Student: The target is a peroxiredoxin family protein from Psychromonas: MMIKYINADHLQDLMEAKKTCILNIVAAWCTDCTEQAKNVHSFAHSFTEKGISVFQINVQDEKNLFISPLHQQLTCLFGGHGFPRTILIKQGKIVDADNIEVISKKQLAQLADKFKKQLNLD

The starting binder is a nanobody: QVQLQESGGGLVQPGGSLRLSCAASGDTSRIKVVGWYRQSPGKQRELVATIRINGLIYHVYSVKGRFTISRENAKNAWYLQMNSLKPEDTGVYYCHAYQKGLGDSWGQGTQVTVSS

The two are predicted to dock like this:
């Protein structure tokens, strides 16, 4: 699977290790997240073949109820409300977190082009 | 696990200031993040601010510029400086700590009341 599903502890470890990666924050109740899931693997594949990992974390099993205080804190750190949220992290720093509800194959392809330019991977 | 004790709450007029303290005892190892939460009557406990072990600080939008989370140099106390207080800041303020491998710990809370 090209997308690695992680928990909140793993995400903290990635930030502390100053990793460069893409993070997709989702909620299990979110229908836009379910629709994105149909398209997100091809998005992830183009980064994985370039050595950039793509991670996904679920932060809410039920609407407006975070799985834990840590899930809530991390969600807030990355921009807060709005799922799915697709984020570029570079050397442990949040570079681009304003990608909310990027769902379709075409929209994700455009986002991939944006992230590749920000990573100098073209 | 760590044991947390809040102090510094009280009654204050709008525009006033308070400084909350969170003292940690017991097993203080592996603390990754400390945060302040608040709970108003009839509402869920909400995040206010965090400070991570690496120094990264976050404040929610509604308190940004008015509240400041900080850490004692000796590493076993954290503070929330609250300036320009508004009636909507009224609530019970809880200190929270996350310890890797041990989980979440909460203090008992301290009441903050902002009223004329």
């Amino acid at each position: 699977m090209m997308i690695k599903y992680i928990n909140a502890d793993h995400l903290q470890d990635l930030m502390e290790a100053k990793k460069t990666c893409i993070l997709n924050i989702v909620a299990a109740w979110c229908t836009d997240c379910t629709e994105q899931a149909k398209n997100v693997h091809s998005f992830a594949h183009s980064f994985t073949e370039k050595g950039i990992s793509v991670f996904q974390i679920n932060v809410q099993d039920e609407k407006n109820l975070f799985i834990s205080p840590l899930h809530q804190q991390l969600t807030c750190l990355f921009g807060g409300h709005g799922f799915p949220r697709t984020i570029l992290i570079k050397q442990g720093k949040i570079v681009d977190a304003d990608n909310i509800e990027v769902i379709s194959k075409k929209q994700l392809a455009q986002l991939a082009d944006k992230f590749k330019k920000q990573l100098n991977l073209d | 696990q760590v044991q947390l004790q809040e102090s510094g709450g009280g009654l204050v007029q709008p525009g006033g200031s308070l400084r909350l303290s969170c003292a940690a005892s017991g097993d203080t190892s592996r603390i990754k993040v400390v945060g302040w939460y608040r709970q108003s009557p009839g509402k869920q406990r909400e995040l206010v601010a965090t400070i991570r072990i690496n120094g990264l600080i976050y404040h929610v939008y509604s308190v940004k510029g008015r509240f400041t989370i900080s850490r004692e140099n000796a590493k076993n106390a954290w503070y929330l400086q609250m300036n320009s207080l508004k009636p909507e800041d009224t609530g019970v303020y809880y200190c929270h700590a996350y310890q890797k491998g041990l989980g979440d710990s909460w203090g008992q809370g301290t009441q903050v009341t902002v009223s004329s």

Tutor: Every structure and every verdict on binding here comes from computation, not measurement.

Student: Numbering sequentially along each chain, what does Tyr98→Leu do in the binder's CDR3? The tyrosine hydrogen-bonds to target Asp9 and packs against Asp9 and Leu70.

Tutor: Predicted affinity falls sharply, and no reliable binding pose emerges. Leucine is hydrophobic but has neither the flat ring nor the hydroxyl, so one or both probably matter.

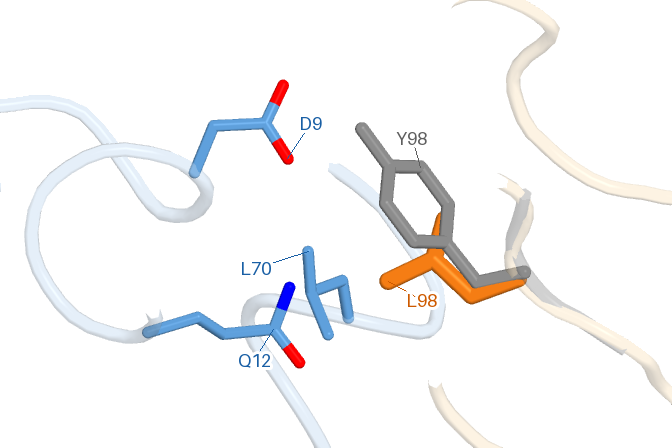
Tyr98→Leu overlaid on the parent's pose near Asp9, Gln12 and Leu70, with the old side chain gray, the new one orange and target residues blue. Each close-up shows one of several predicted models, with close polar atoms joined by dashes; a bond that most other predictions lack is treated as absent in the text.

Student: What about Tyr98→Glu, a polar replacement facing the same Asp9 and Leu70?

Tutor: It too is expected to be a much weaker binder, with no dependable pose. Glutamate also lacks the ring, and its negative charge would plausibly repel target Asp9.

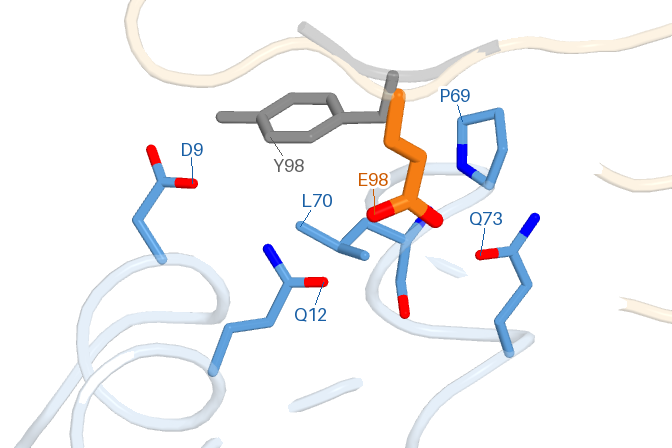
Tyr98→Glu overlaid on the parent's pose, with target Asp9, Gln12, Pro69, Leu70 and Gln73.

Student: Also in CDR3, Asp104 rests against target Pro69. How does Asp104→Ser fare?

Tutor: It ranks far lower, and its placement becomes uncertain. The proline contact hardly explains so large an effect; the aspartate may help shape the loop.

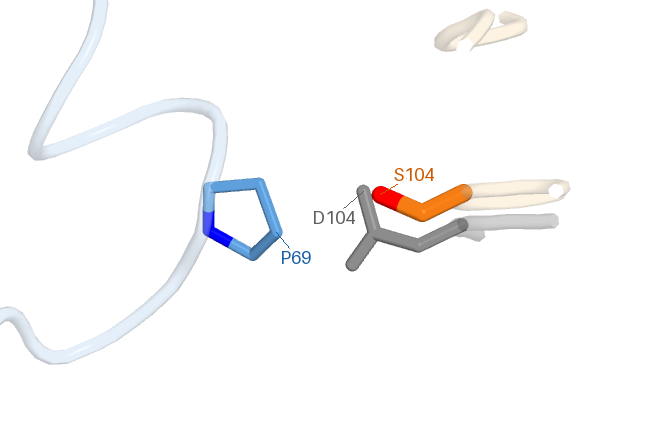
Asp104→Ser beside target Pro69.

Student: Suppose we combine Val33→Phe in CDR1, Tyr58→Arg in CDR2 and Asp104→Ile. Val33 touches target Gln73, Tyr58 lies against Cys76 and Leu77, and Asp104 meets Pro69.

Tutor: Predicted affinity decreases steeply, leaving no trustworthy pose. Crowding at 33, a charge beside hydrophobic residues or the loss of Asp104 could each contribute, but this variant cannot separate them.

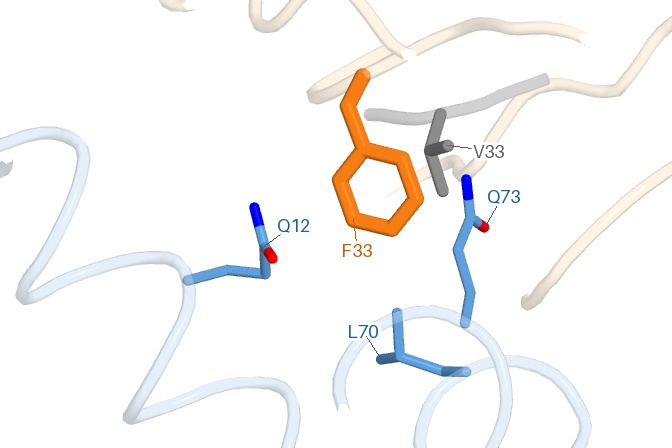
Val33→Phe near target Gln12, Leu70 and Gln73.

Student: Lys32 in CDR1 forms a salt bridge with target Glu16. What happens with Lys32→Phe?

Tutor: This is expected to be a weaker binder. The phenylalanine packs against target Gln12, which apparently does not make up for the lost charge pair.

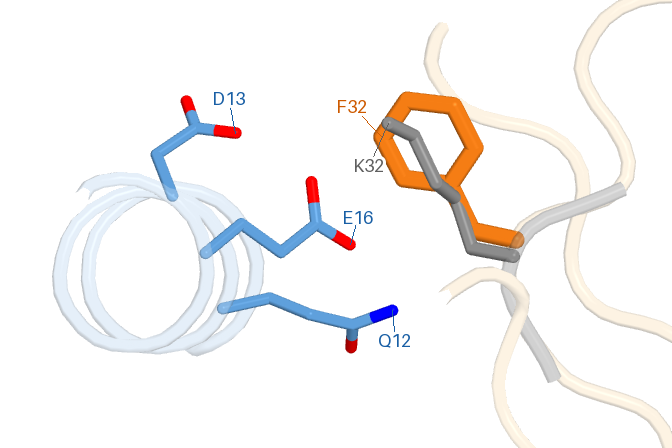
Lys32→Phe with target Gln12, Asp13 and Glu16.

Student: And Thr50→Gln in CDR2, where the threonine sits against target Gln73?

Tutor: Predicted affinity falls a long way, and the binder has no convincing pose. A flexible amide may fit poorly here, though without contacts to inspect that is a guess.

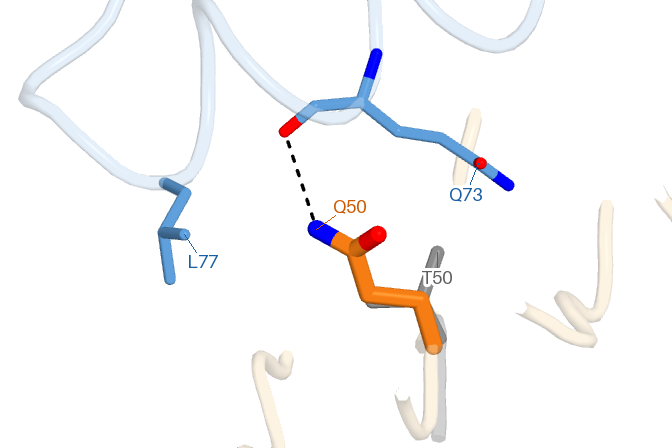
Thr50→Gln near target Gln73 and Leu77.

Student: Consider Thr50→Met, Arg52→His and Tyr98→Leu together. Thr50 touches target Gln73, Arg52 in CDR2 hydrogen-bonds to Gln12, and Tyr98 engages Asp9 and Leu70.

Tutor: The variant ranks far lower, again without a settled pose. Tyr98→Leu did that alone, so we learn little about the other two mutations.

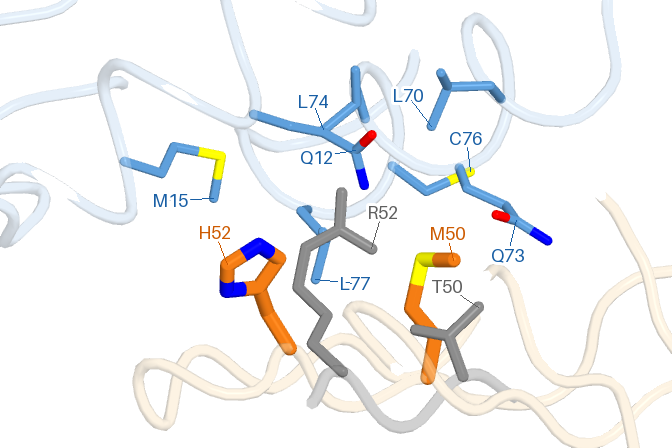
Arg52→His and Thr50→Met among target Gln12, Met15, Leu70, Gln73, Leu74, Cys76 and Leu77.

Student: Lys100 in CDR3 makes a salt bridge to target Asp13. What does Lys100→Arg do?

Tutor: Predicted affinity rises. Arginine keeps that bridge, forms another with target Asp9 and packs against it, probably because its broad guanidinium group can span both carboxylates. Binder Arg52 also gains packing with Gln12, while Val33 loosens from Gln73 and framework Tyr37 loses its hydrogen bond to the Pro69 backbone. This becomes the parent sequence.

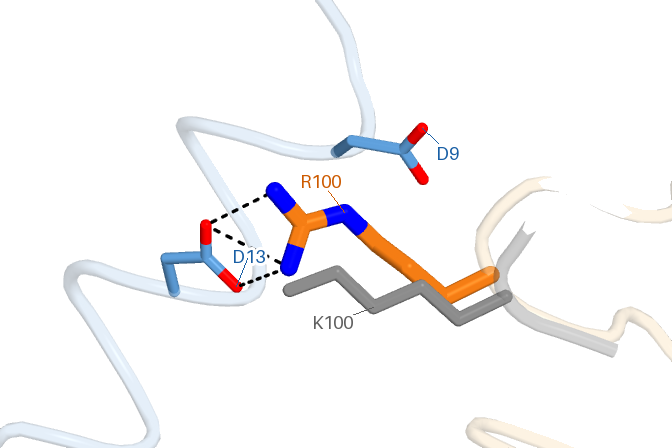
Lys100→Arg with target Asp9 and Asp13.

Student: On that new parent, how about Thr50→Tyr, at the contact with target Gln73?

Tutor: Predicted affinity is essentially unchanged, so Thr50 stays. The tyrosine still packs against Gln73. Binder Tyr37 regains its backbone hydrogen bond and packs on Pro69, and Leu47 reaches Gln72, but Leu56 leaves Leu77 and His96 loses its hydrogen bond to Gln73. These shifts seem to cancel. Since a ring fits, size alone cannot explain the glutamine result.

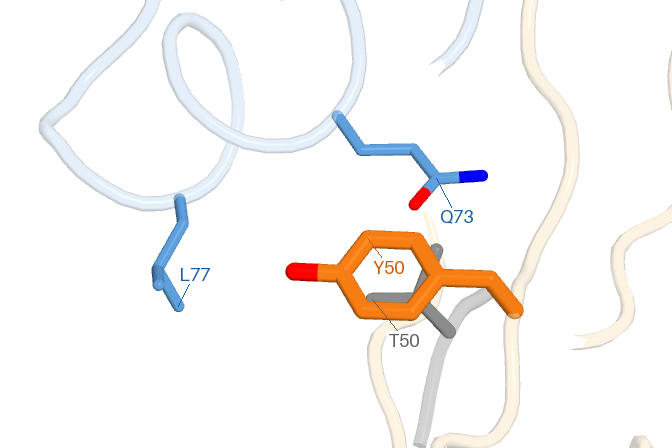
Thr50→Tyr near target Gln73 and Leu77.

Student: Rings often stack against proline. What does Asp104→Tyr do at the contact with target Pro69?

Tutor: It is expected to be a far weaker binder, with no credible pose. Small serine and large tyrosine fare alike, which suggests something particular to aspartate.

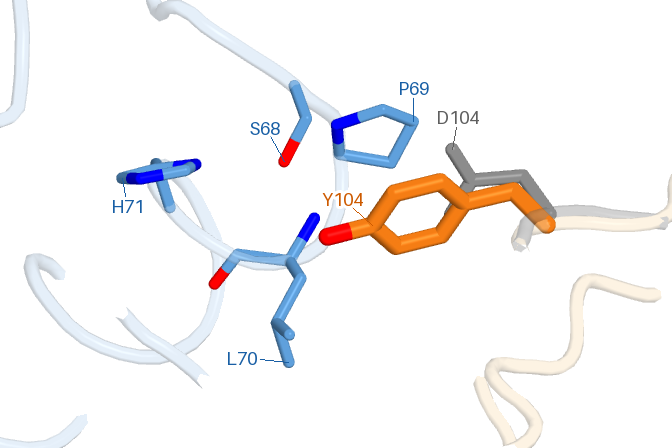
Asp104→Tyr overlaid on the parent's pose, with target Ser68, Pro69, Leu70 and His71.

Student: Val33 now only grazes target Gln12, Leu70 and Gln73. What about Val33→Ala?

Tutor: Predicted affinity decreases greatly. Alanine just brushes Gln73, and binder Arg52 shifts its packing from Gln12 to Leu74. Such light contacts do not account for the drop; valine may fill space that supports its neighbors.

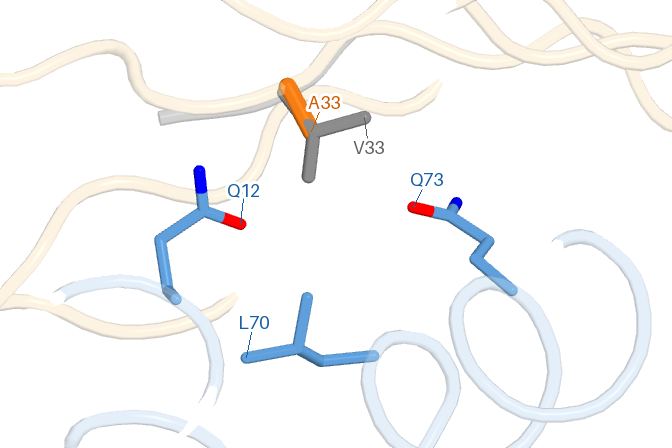
Val33→Ala with target Gln12, Leu70 and Gln73.

Student: Take Ser29→Pro, Lys32→Phe and Arg100→Lys together. Ser29 in CDR1 has no lasting target contact, Lys32 pairs with target Glu16, and Arg100 with Asp9 and Asp13.

Tutor: That ranks much lower. Pro29 makes no stable contact either, Phe32 only skims Gln12, Asp13 and Glu16, and Lys100 bridges to Asp13 alone. The lost charge pairs fit the earlier single mutations, but the proline's share is unknown.

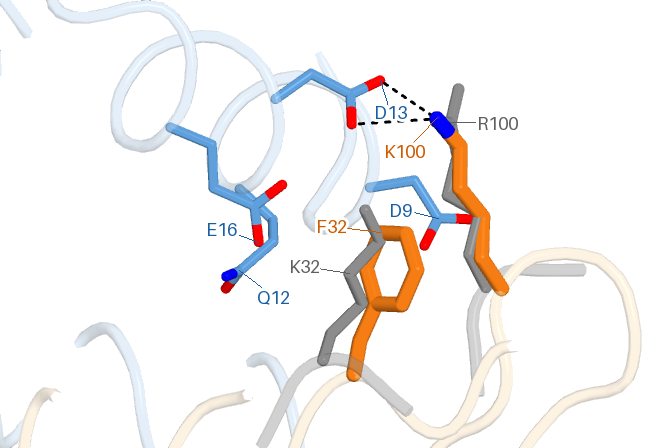
Arg100→Lys and Lys32→Phe facing target Asp9, Gln12, Asp13 and Glu16.

Student: Arg52 hydrogen-bonds to target Gln12 and packs against it. How does Arg52→Leu compare?

Tutor: It ranks about level, and the parent sequence stands. Leucine turns to target Leu77, as does binder Thr50, while Val33 meets Leu70 and Leu47 meets Gln72. Tyr37 loses its hydrogen bond to Gln73. Hydrophobic packing appears able to replace the polar contact at 52.

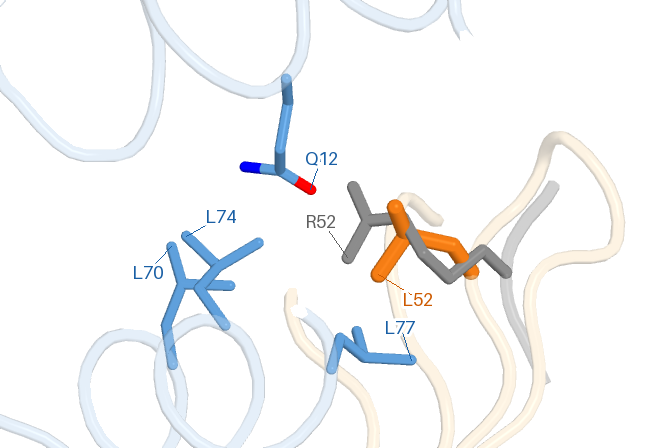
Arg52→Leu near target Gln12, Leu70, Leu74 and Leu77.

Student: What if we reverse the charge beside target Pro69 with Asp104→Lys?

Tutor: Predicted affinity falls heavily, and no pose is reliable. All the replacements tried here remove the carboxylate, so it may have a structural role that the target contacts do not reveal.

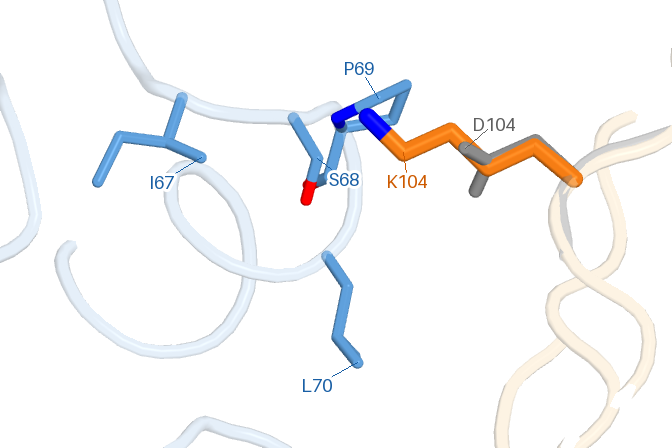
Asp104→Lys overlaid on the parent's pose, with target Ile67, Ser68, Pro69 and Leu70.

Student: Tyr58 covers target Cys76 and Leu77. What comes of Tyr58→Asn?

Tutor: A weaker binder is expected. Asparagine keeps Leu77 but loses Cys76, probably because it is too small and polar to cover this hydrophobic patch.

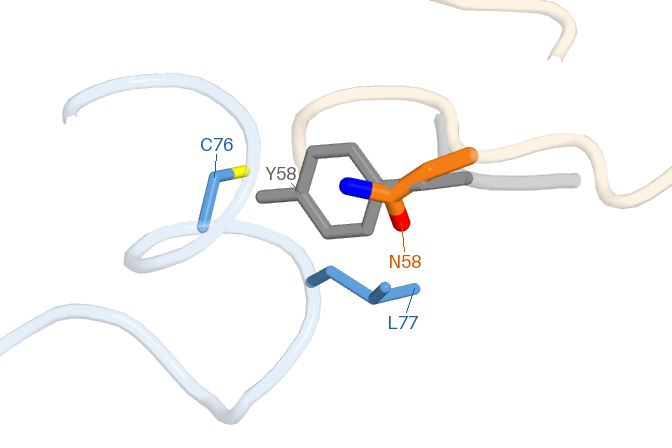
Tyr58→Asn beside target Cys76 and Leu77.

Student: How about Arg52→His, Tyr98→Arg and Arg100→Ser? Arg52 contacts target Gln12, Tyr98 engages Asp9 and Leu70, and Arg100 bridges Asp9 and Asp13.

Tutor: Predicted affinity decreases drastically, and the pose is unresolved. Giving up both the tyrosine and the salt bridges at 100 is a plausible cause, though no single mutation can be blamed.

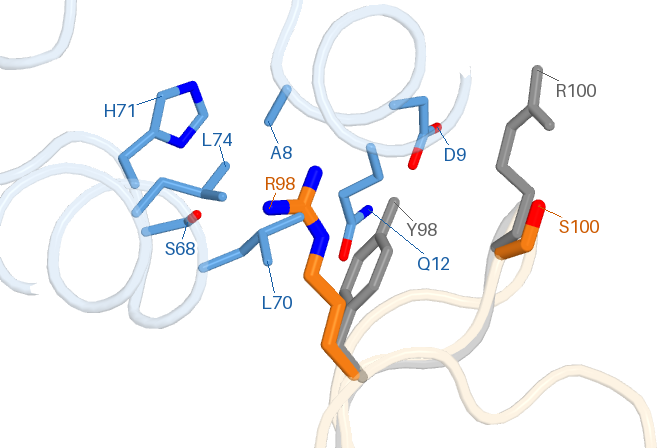
Tyr98→Arg and Arg100→Ser overlaid on the parent's pose, with target Ala8, Asp9, Gln12, Ser68, Leu70, His71 and Leu74.

Student: Gly55 in CDR2 has no consistent contact with the target. What does Gly55→Ile do?

Tutor: Predicted affinity increases, and this becomes the parent sequence. The isoleucine makes no consistent contact either. Elsewhere, binder Val33 packs against Leu70 and Gln73, and Leu47 against Gln72, while Tyr37 loses its hydrogen bond to Gln73 and Arg52 leaves Gln12. Replacing a flexible glycine may reshape the loop, but the contacts give no clear explanation.

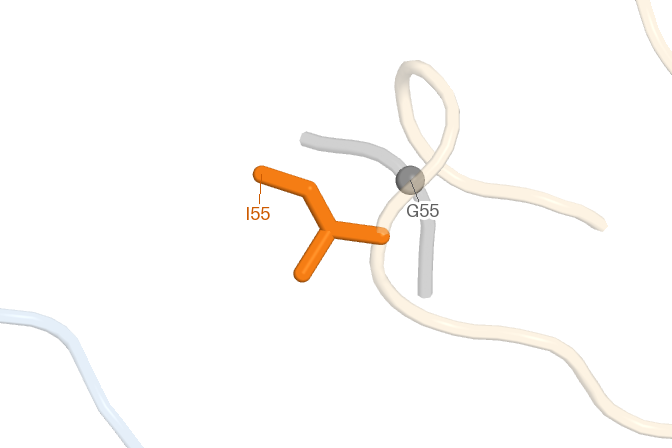
Gly55→Ile with the old binder overlaid on the new pose, and no target residue close enough to be drawn.

Student: And Lys32→Arg, Arg52→Phe and His96→Asn together? Lys32 and Arg52 now both form salt bridges with target Glu16, Lys32 also packing against it and Arg52 against Met15. His96 in CDR3 touches Pro69 and hydrogen-bonds to Gln73.

Tutor: This is expected to be a stronger binder, and all three mutations are kept. Arg32 preserves both kinds of contact with Glu16, Phe52 lies across Gln12, Met15 and Glu16, and Asn96 gives up Pro69 but still bonds to Gln73. New hydrogen bonds join the binder's Gly35 backbone and Thr50 to Gln73, and Tyr37 to Gln72. Broader packing and a richer polar network may explain the gain, but the credit cannot be divided.

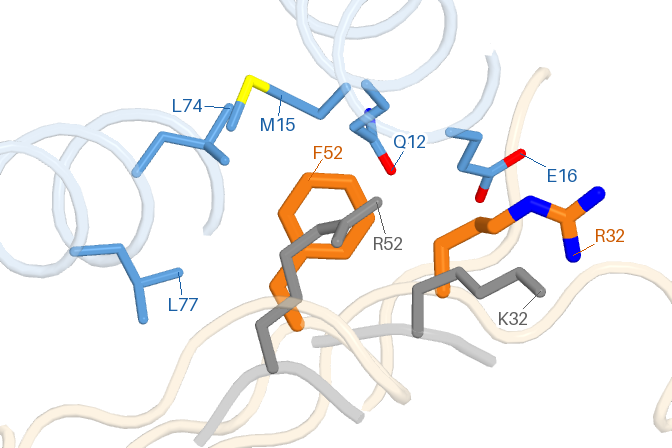
Arg52→Phe and Lys32→Arg with target Gln12, Met15, Glu16, Leu74 and Leu77.

Student: Which design comes out best overall?

Tutor: That one, carrying Lys32→Arg, Arg52→Phe, Gly55→Ile, His96→Asn and Lys100→Arg. It ranks far higher than the start and has a confidently predicted interface: QVQLQESGGGLVQPGGSLRLSCAASGDTSRIRVVGWYRQSPGKQRELVATIFINILIYHVYSVKGRFTISRENAKNAWYLQMNSLKPEDTGVYYCNAYQRGLGDSWGQGTQVTVSS

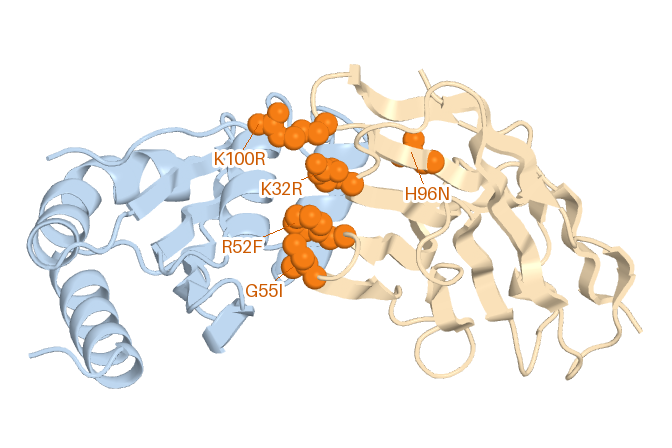
The final complex, with the target pale blue, the binder pale orange and side chains that differ from the start as orange spheres.

Student: So what does this target want from a binder?

Tutor: The predictions favor a binder that spans two helical stretches. Along the acidic one, they favor positive side chains: binder Arg32 for target Glu16, and Arg100 for Asp13 and neighboring Asp9. Tyr98 suits its place by hydrogen-bonding to Asp9 while packing against Leu70.

On the other stretch, target Gln73 takes hydrogen bonds from the binder's Gly35 backbone, Thr50 and Asn96, and Gln72 pairs with Tyr37. Hydrophobic and aromatic side chains cover the surrounding surface: Leu47 and Tyr58 at Cys76, Leu56 at Leu77, Phe78 and Ile94, Trp106 at Pro69, and Phe52 and now Ile55 at Met15.

Positions 50 and 52 allow some variety, although glutamine at 50 is disfavored. The predictions argue against replacing Tyr98, removing the positive charge at 32, or shrinking Tyr58. They also favor keeping Val33 and Asp104, whose modest contacts understate how much predicted affinity depends on them.